# Side-chain changes in a minibinder against a bacterial transferase

The surface that the binder covered on its target, a bacterial transferase, was built mostly from loops. It combined exposed aromatic and aliphatic side chains with accessible backbone groups and basic residues. The binder, a helical protein of 65 residues, met it mainly through its second, third and fourth helices.

Target sequence: MKKLIIYGTGLVAEVAEFYFSADTDYQISAFTNAAGFITQEQFNDKPVVPFENLEKAYSPDEYDIFIALGYTKTNQVRQARYYEARKKGYTCATYISPRATYYETPVGDNCFILENNVIQPFVRIGNNVTLWSGNHIGHHSTIRDHCFISSHVVISGGCTIGENCFLGVNATLRDNIKLERFVVVGSGAIVMKDCEERTLVKPAASTQTIVNRDLI

Starting binder sequence: SYFSLDDLNPEQRKRAEEYPEVYEETNAIMMQLFGNMAELLDPEGKAAQVEVFMEFLEEIEEARQ

Predicted starting complex, target first:
Amino acid sequence: MKKLIIYGTGLVAEVAEFYFSADTDYQISAFTNAAGFITQEQFNDKPVVPFENLEKAYSPDEYDIFIALGYTKTNQVRQARYYEARKKGYTCATYISPRATYYETPVGDNCFILENNVIQPFVRIGNNVTLWSGNHIGHHSTIRDHCFISSHVVISGGCTIGENCFLGVNATLRDNIKLERFVVVGSGAIVMKDCEERTLVKPAASTQTIVNRDLI
Amino acid sequence: SYFSLDDLNPEQRKRAEEYPEVYEETNAIMMQLFGNMAELLDPEGKAAQVEVFMEFLEEIEEARQ
């Protein structure tokens, strides 16, 4: 039975504990944060220990780690802690839901791939990539390191998603789109052209009208 | 809203209140972009989010001088 430490004490960490416990042979032994961010001694009935000297109490030889942080600063907060954990000698665990459609294509470490993702053949997924529930990752697409793909995102075939991108809920990329690094695609946005580094793709908002009669 | 002025310390809040249109537009943009994927509140993530907002506010202050 492998032992796991989870970095984080927020909602992502709580969700990660659930999925790793339900679907893997990992035993979650503790949570960790930077010392200045620790506000409680326990989280979900497990100890919260300082990250700065984690390896003294939880050896990298005996424990793997998972960095359970969100998308802040285009994933750079999670990215920094991911690299620091690797520098301490930890293996960073990857979670892939048994309820994803997945054909054993390459996936890096510290990935978090939830249920109902469809990952078609010849897809490549880098390190530290989060796929929340229910995305379509089209054949021959590449998702580079440190991306966060929300839910119900459609990435059509042959796309390349650069490092540190964020794709919002229900975003859609047509075939053969290239996103450079640090691109933010807003929720519900439709991407029809390649995006340069640090492009923001704003979604169109729907309009609303109050009606005072039955329409059908 | 995406984040509250109550998430800022008193000095940060005072500066934000001098430019209320920046705070309002930032929140509107964030809601439009991230919607239901709002930052899930680890204190470290929250601190980083405040840092990003304060950097943007500083840029606006400099541009108006």

All structures were predicted, and every statement about binding was computed from those models rather than measured. Each variant was compared with the parent sequence, meaning the best design up to that point.

## Helices 3 and 4 and their connecting loop

The first variant was V22I/A47E/L57F. Binder A47 rested against target F37, while V22 and L57 had no consistent target contact. Predicted binding was essentially unchanged, and the parent sequence was kept. The glutamate only grazed F37, and the other new side chains stayed off the target, suggesting that the alanine contact was dispensable.

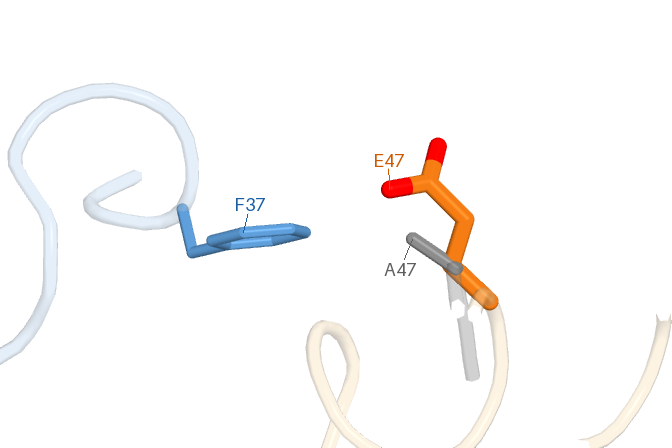
A47E beside target F37, with the old side chain in gray, the new one in orange and the target in blue. Here and below, any dashes link polar atoms that lie close in one sampled model; a bond that most other predictions lack is treated as absent in the text.

In A38S/E39G/E51D, the alanine had made a backbone hydrogen bond to target Y71, binder E39 had no regular partner, and binder E51 had formed a salt bridge with target K73. This variant was predicted to bind about as tightly as the parent sequence and was not adopted. The new residues only brushed target Y71, L11 and K73, respectively. Fresh contacts elsewhere, including those of binder Q49 with target T72 and K73, may have offset the losses.

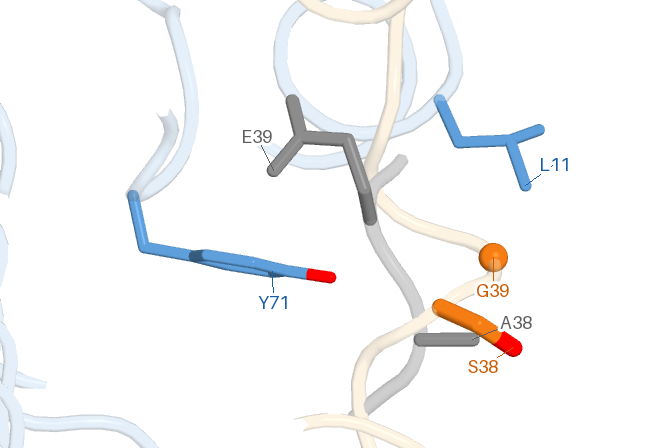
E39G and A38S near target L11 and Y71, with the old binder laid onto the new pose.

E39F/E44W replaced two glutamates with aromatic residues. Unlike E39, binder E44 was well engaged: it hydrogen-bonded to target Y7, lay against F37 and V77, and formed a salt bridge with R81. The pair was predicted to diminish binding. The binder could not be placed reliably, but a plausible cause was that tryptophan could not reproduce the carboxylate's polar interactions.

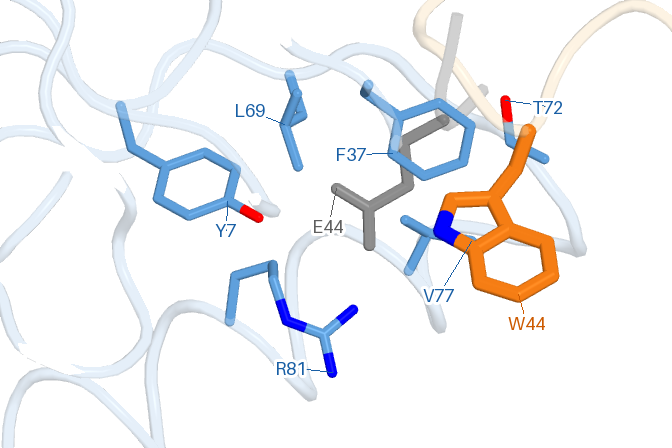
E44W among target Y7, F37, V77 and R81.

L40V/A48I/E51W altered a leucine that touched target V12 and W132, an alanine against target T72 and K73, and the glutamate paired with K73. The result was predicted to bind far more weakly, and no dependable binding mode emerged. A shorter hydrophobic side chain, crowding at position 48 and loss of the salt bridge could each have contributed.

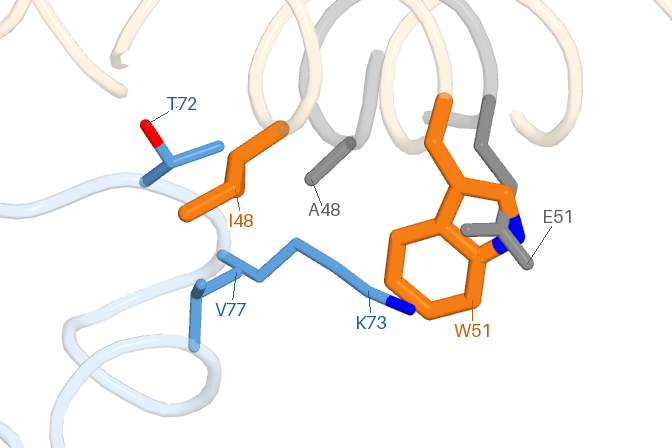
A48I and E51W near target T72, K73 and V77, with the variant laid onto the earlier design's pose.

Before D42A/G45N/Q49R, binder D42 lay against target L69, while G45 and Q49 only skirted target T72. These changes were predicted to diminish binding greatly. The position of the binder became uncertain, so no new contacts could be read. Removing the loop aspartate may have mattered, but its effect could not be separated from the others.

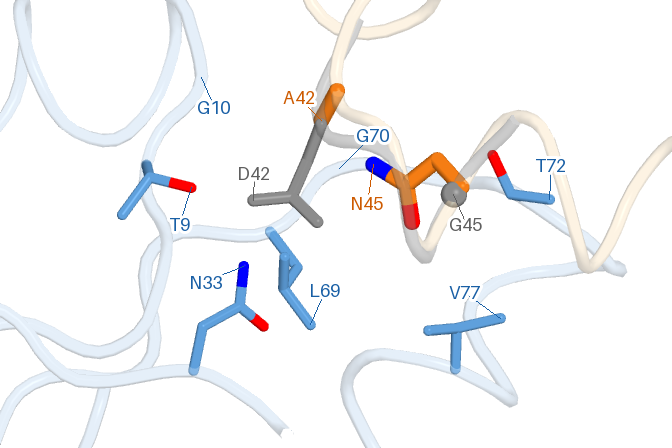
D42A and G45N with target T9, G10, N33, L69 and T72.

G45D/L57F changed the same glycine beside target T72, together with a leucine outside the interface. The variant was predicted to bind more tightly and became the parent sequence. Binder D45 settled against target L69, G70 and T72, hydrogen-bonding to T72 and the G70 backbone, and binder D42 gained a bond to the backbone of target G10. The new aspartate was the likelier cause, since it reached polar groups that glycine could not, whereas F57 remained off the target.

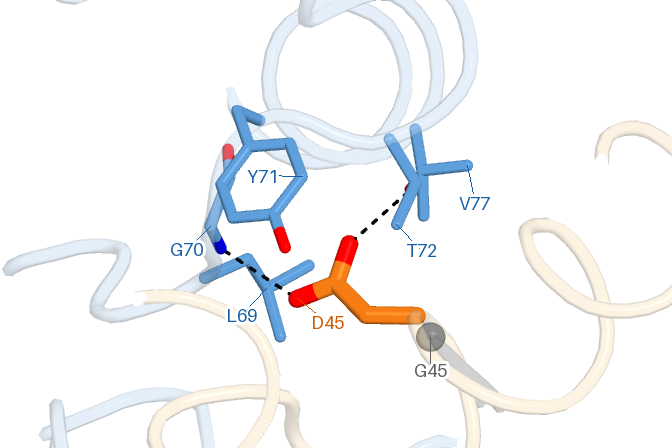
G45D beside target L69, G70 and T72.

D45H/A48E exchanged that hydrogen-bonding aspartate and the alanine resting on target K73. Binding was predicted to be weaker. Histidine lay against target F37, T72 and V77 without the aspartate's hydrogen bonds, and the glutamate made only glancing contact. Binder D42 also lost its bonds to the backbone of target T9 and G10, which suggested that the disturbance had spread through the local polar network.

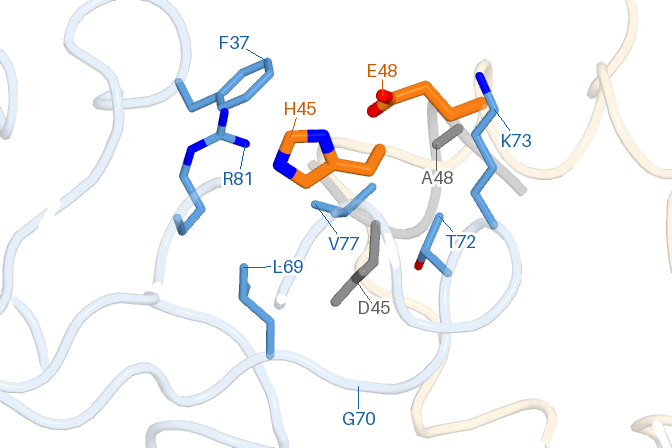
D45H and A48E among target F37, G70, T72, K73 and V77.

## The end of helix 2 and the face of helix 4

L33F/F34Y enlarged two hydrophobic residues. Binder L33 had touched target L200 and shared a backbone hydrogen bond with S187, while binder F34 had nestled among target Y71, F166 and V184. The variant was predicted to bind more weakly. F33 spread across target G186, L200, K202 and P203 but lacked the S187 bond, and Y34 no longer reached target V184. The added bulk apparently fitted this patch less well.

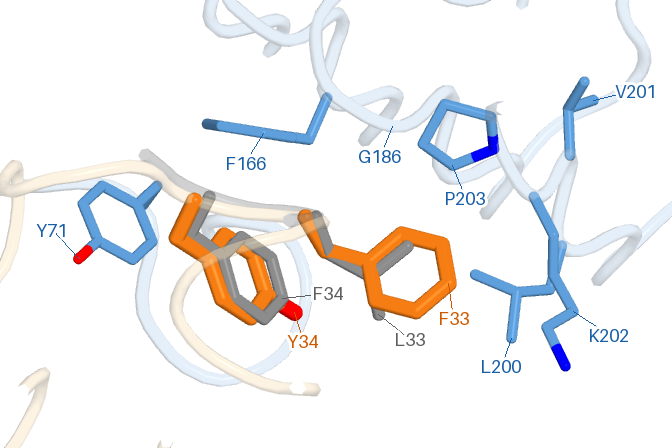
L33F and F34Y with target Y71, F166, G186, L200 and P203.

D45A/F56E removed the carboxylate bonded to target G70 and T72 and a phenyl ring lying on target L200. A large loss of binding was predicted. Alanine made only a backbone hydrogen bond to T72, and the glutamate found no lasting partner. Both a polar anchor and a hydrophobic contact were gone, and either could have been responsible.

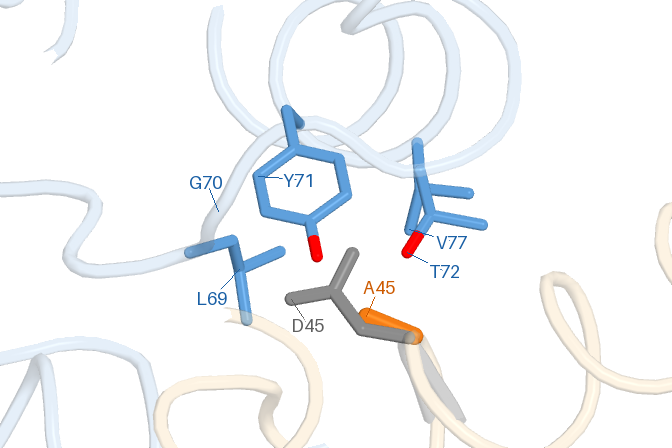
D45A beside target L69, G70 and T72.

In A47V/E61L, the alanine had by now been only lightly in contact with target F37, and the glutamate had no regular target partner. Together the changes were predicted to boost binding, and both were carried forward. Valine packed against the F37 ring, while binder L61 stayed clear of the target. Better hydrophobic contact at position 47 was a reasonable explanation, although that change was not tested alone.

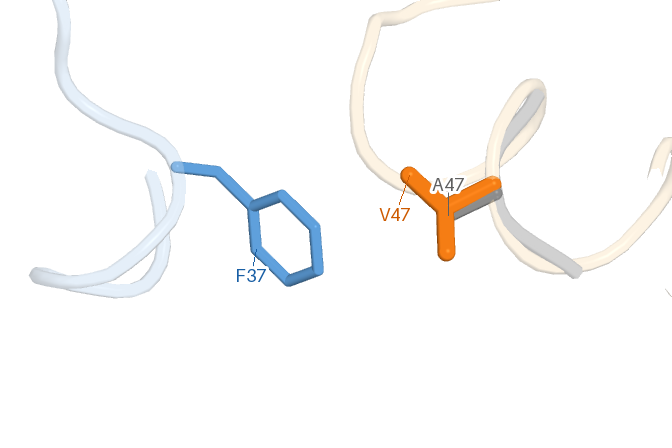
A47V beside target F37.

E39G/V52D replaced a glutamate lying against target L11 and a valine against target K73. This combination was predicted to diminish binding. The aspartate formed a salt bridge with K73 and a hydrogen bond to its backbone, but glycine largely gave up L11. Binder D45 also lost contact with target L69, and binder Q49 with target T72. These losses, or a more flexible helix 3, may have outweighed the new charge pair.

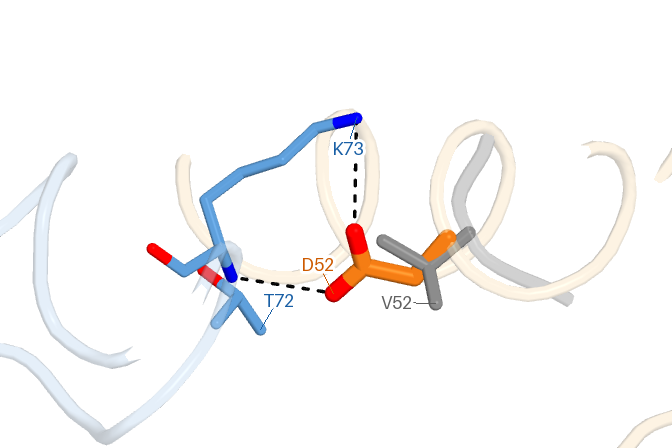
V52D beside target T72 and K73.

## Helices 2 and 3 and the neighbouring lysine contact

L33I/L40W changed two leucines. The first touched target L200 and K202 and bonded to the S187 backbone; the second lay against target L11 and W132. The variant was predicted to bind more weakly. Isoleucine retained S187 and L200, but neighbouring binder F34 lost target V184. Tryptophan touched L11 and shared a backbone bond with it, yet no longer met W132, so it may have been too large for the leucine's site.

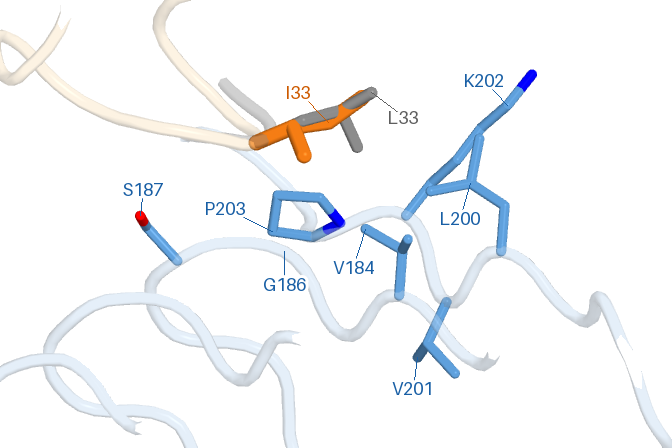
L33I near target V184, S187, L200 and K202.

L33I/L40W/V52D combined those two changes with replacement of the valine on target K73. Weaker binding was again predicted. The aspartate paired with K73, but the tryptophan touched only target L11, and binder F34, M37 and L41 lost target V184, F148 and T72, respectively. The salt bridge seemingly could not make up for the poorer packing.

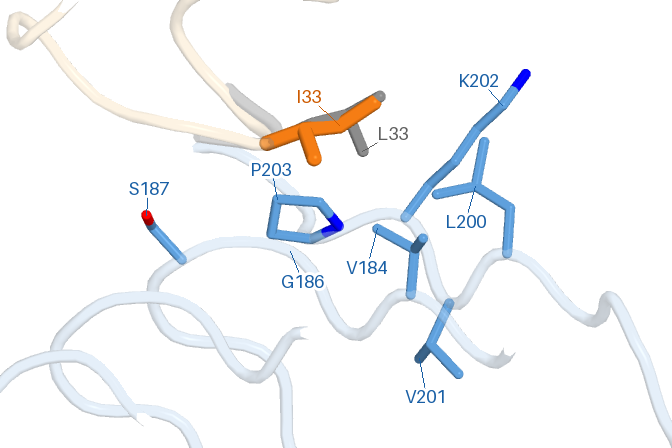
L33I with target G186, S187 and L200.

L33I/V52D left binder L40 intact, changing only the leucine by target S187, L200 and K202 and the valine by target K73. It too was predicted to diminish binding, so the tryptophan was not needed for a loss. Isoleucine held the S187 backbone bond, and both binder D52 and E55 formed salt bridges with K73. Binder D45 and Q49 again slipped away from target L69 and T72, which possibly outweighed those gains.

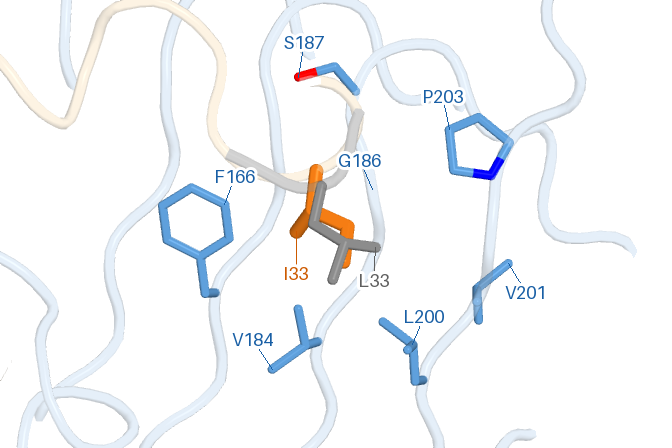
L33I among target F166, V184, S187 and L200.

G35A/A38L added bulk at a loop glycine that skimmed target S187 and at the alanine whose backbone bonded to target Y71. The variant was predicted to bind much more weakly. The binder shifted on the target, leaving leucine in only marginal contact with Y71, and binder Y2, F34 and L41 lost their interactions with target Y71, V184 and T72. The turn may have needed glycine's flexibility, or position 38 a small residue, as the earlier tolerance of serine would allow.

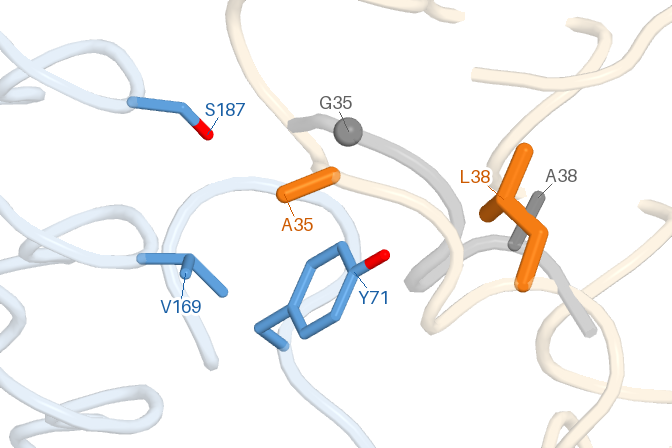
A38L and G35A near target Y71, V169 and S187.

L33T/M37R/V47L involved the leucine against target L200 and K202, a methionine against target Y71 and F148, and the valine on target F37. The changes were predicted to diminish binding. Threonine preserved backbone bonding to target S187 but lost the leucine's packing, arginine engaged Y71 but not F148, and the new leucine still reached F37. Placing polar side chains on largely nonpolar surfaces was the probable cost.

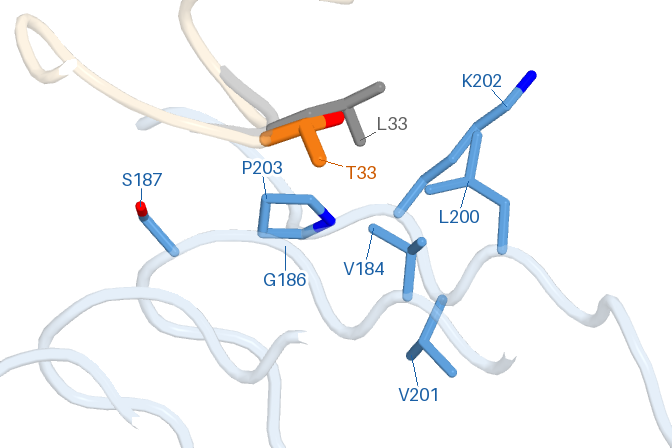
L33T beside target S187, L200 and K202.

L33I/Q49G/V52D again changed the leucine by target L200 and the valine by target K73, now along with the glutamine resting on target T72. This variant was predicted to bind more tightly and became the parent sequence. Isoleucine retained target S187 and L200, the new aspartate paired with K73, and glycine scarcely met T72, to which binder D45 gained a backbone hydrogen bond. Comparison with L33I/V52D isolated Q49G as the deciding change in this background. Removing the glutamine may have let helix 4 seat better, although the contacts did not fully explain the gain.

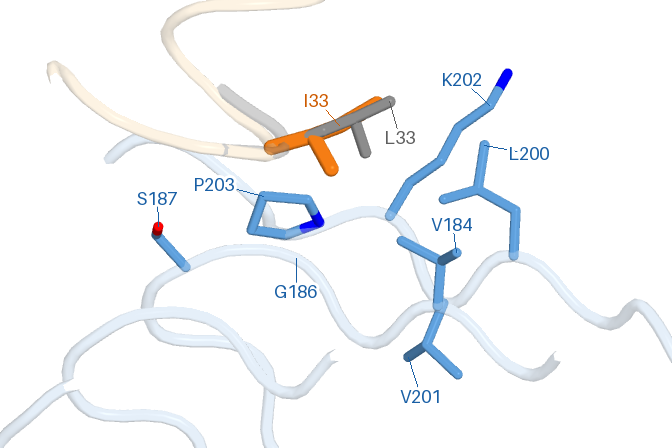
L33I near target G186, S187, L200 and P203.

## The binder's N terminus and the loop before helix 4

Y2H/D42R replaced a tyrosine hydrogen-bonded to target Y71 and an aspartate that touched target L69 and bonded to N33 and the backbone of T9 and G10. Far weaker binding was predicted, and the parent sequence was retained. No trustworthy arrangement of the complex was obtained. Arginine, long and positive, probably could not stand in for a compact hydrogen-bond acceptor, though loss of the tyrosine may also have contributed.

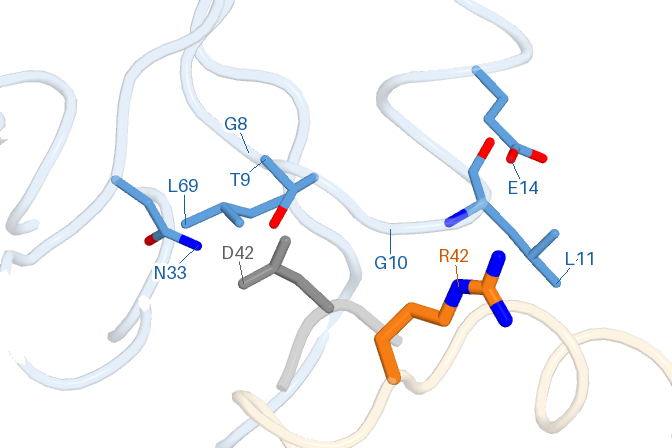
D42R among target T9, G10, N33 and L69.

## The whole interface

The best design carried L33I/G45D/A47V/Q49G/V52D/L57F/E61L. It was predicted to bind far more tightly than the starting design, and its interface was modelled with confidence.

Final binder sequence: SYFSLDDLNPEQRKRAEEYPEVYEETNAIMMQIFGNMAELLDPEDKVAGVEDFMEFFEEILEARQ

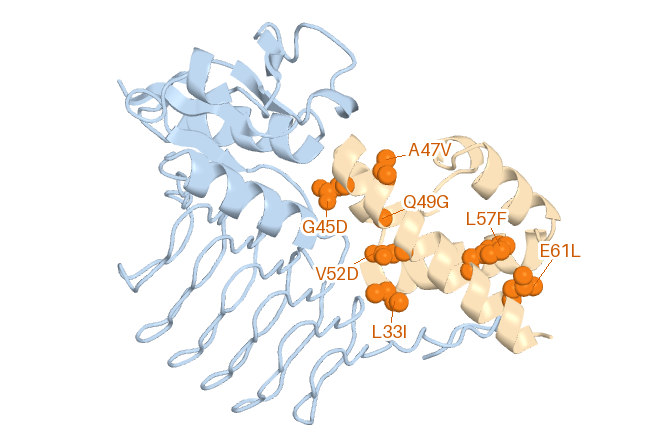
The final complex, with the target in pale blue, the binder in pale orange and side chains that differ from the start as orange spheres.

The predictions favored a cluster of acidic binder residues: D42 at target T9, G10 and N33, E44 at target Y7 and R81, and D45 at target G70 and T72. Every variant that replaced one of these was predicted to bind more weakly, although each also carried other changes. Binder E51 and D52 paired with target K73, but these salt bridges appeared less decisive, and D52 was part of a predicted gain only alongside glycine at position 49.

Around this cluster, the models favored hydrophobic side chains of matched size: isoleucine or leucine at binder position 33 against target L200, with its backbone bonded to S187; phenylalanine at 34 against target Y71, F166 and V184; methionine at 37 against target Y71 and F148; leucine at 40 against target W132; and valine at 47 against target F37. Small residues were preferred at binder positions 35, 38 and 48. With the caveat that changes were made in groups, the predictions argued against bulk at those small positions, aromatic rings at 33 or 40, polar side chains at 33 or 37, and giving up existing packing for an extra salt bridge.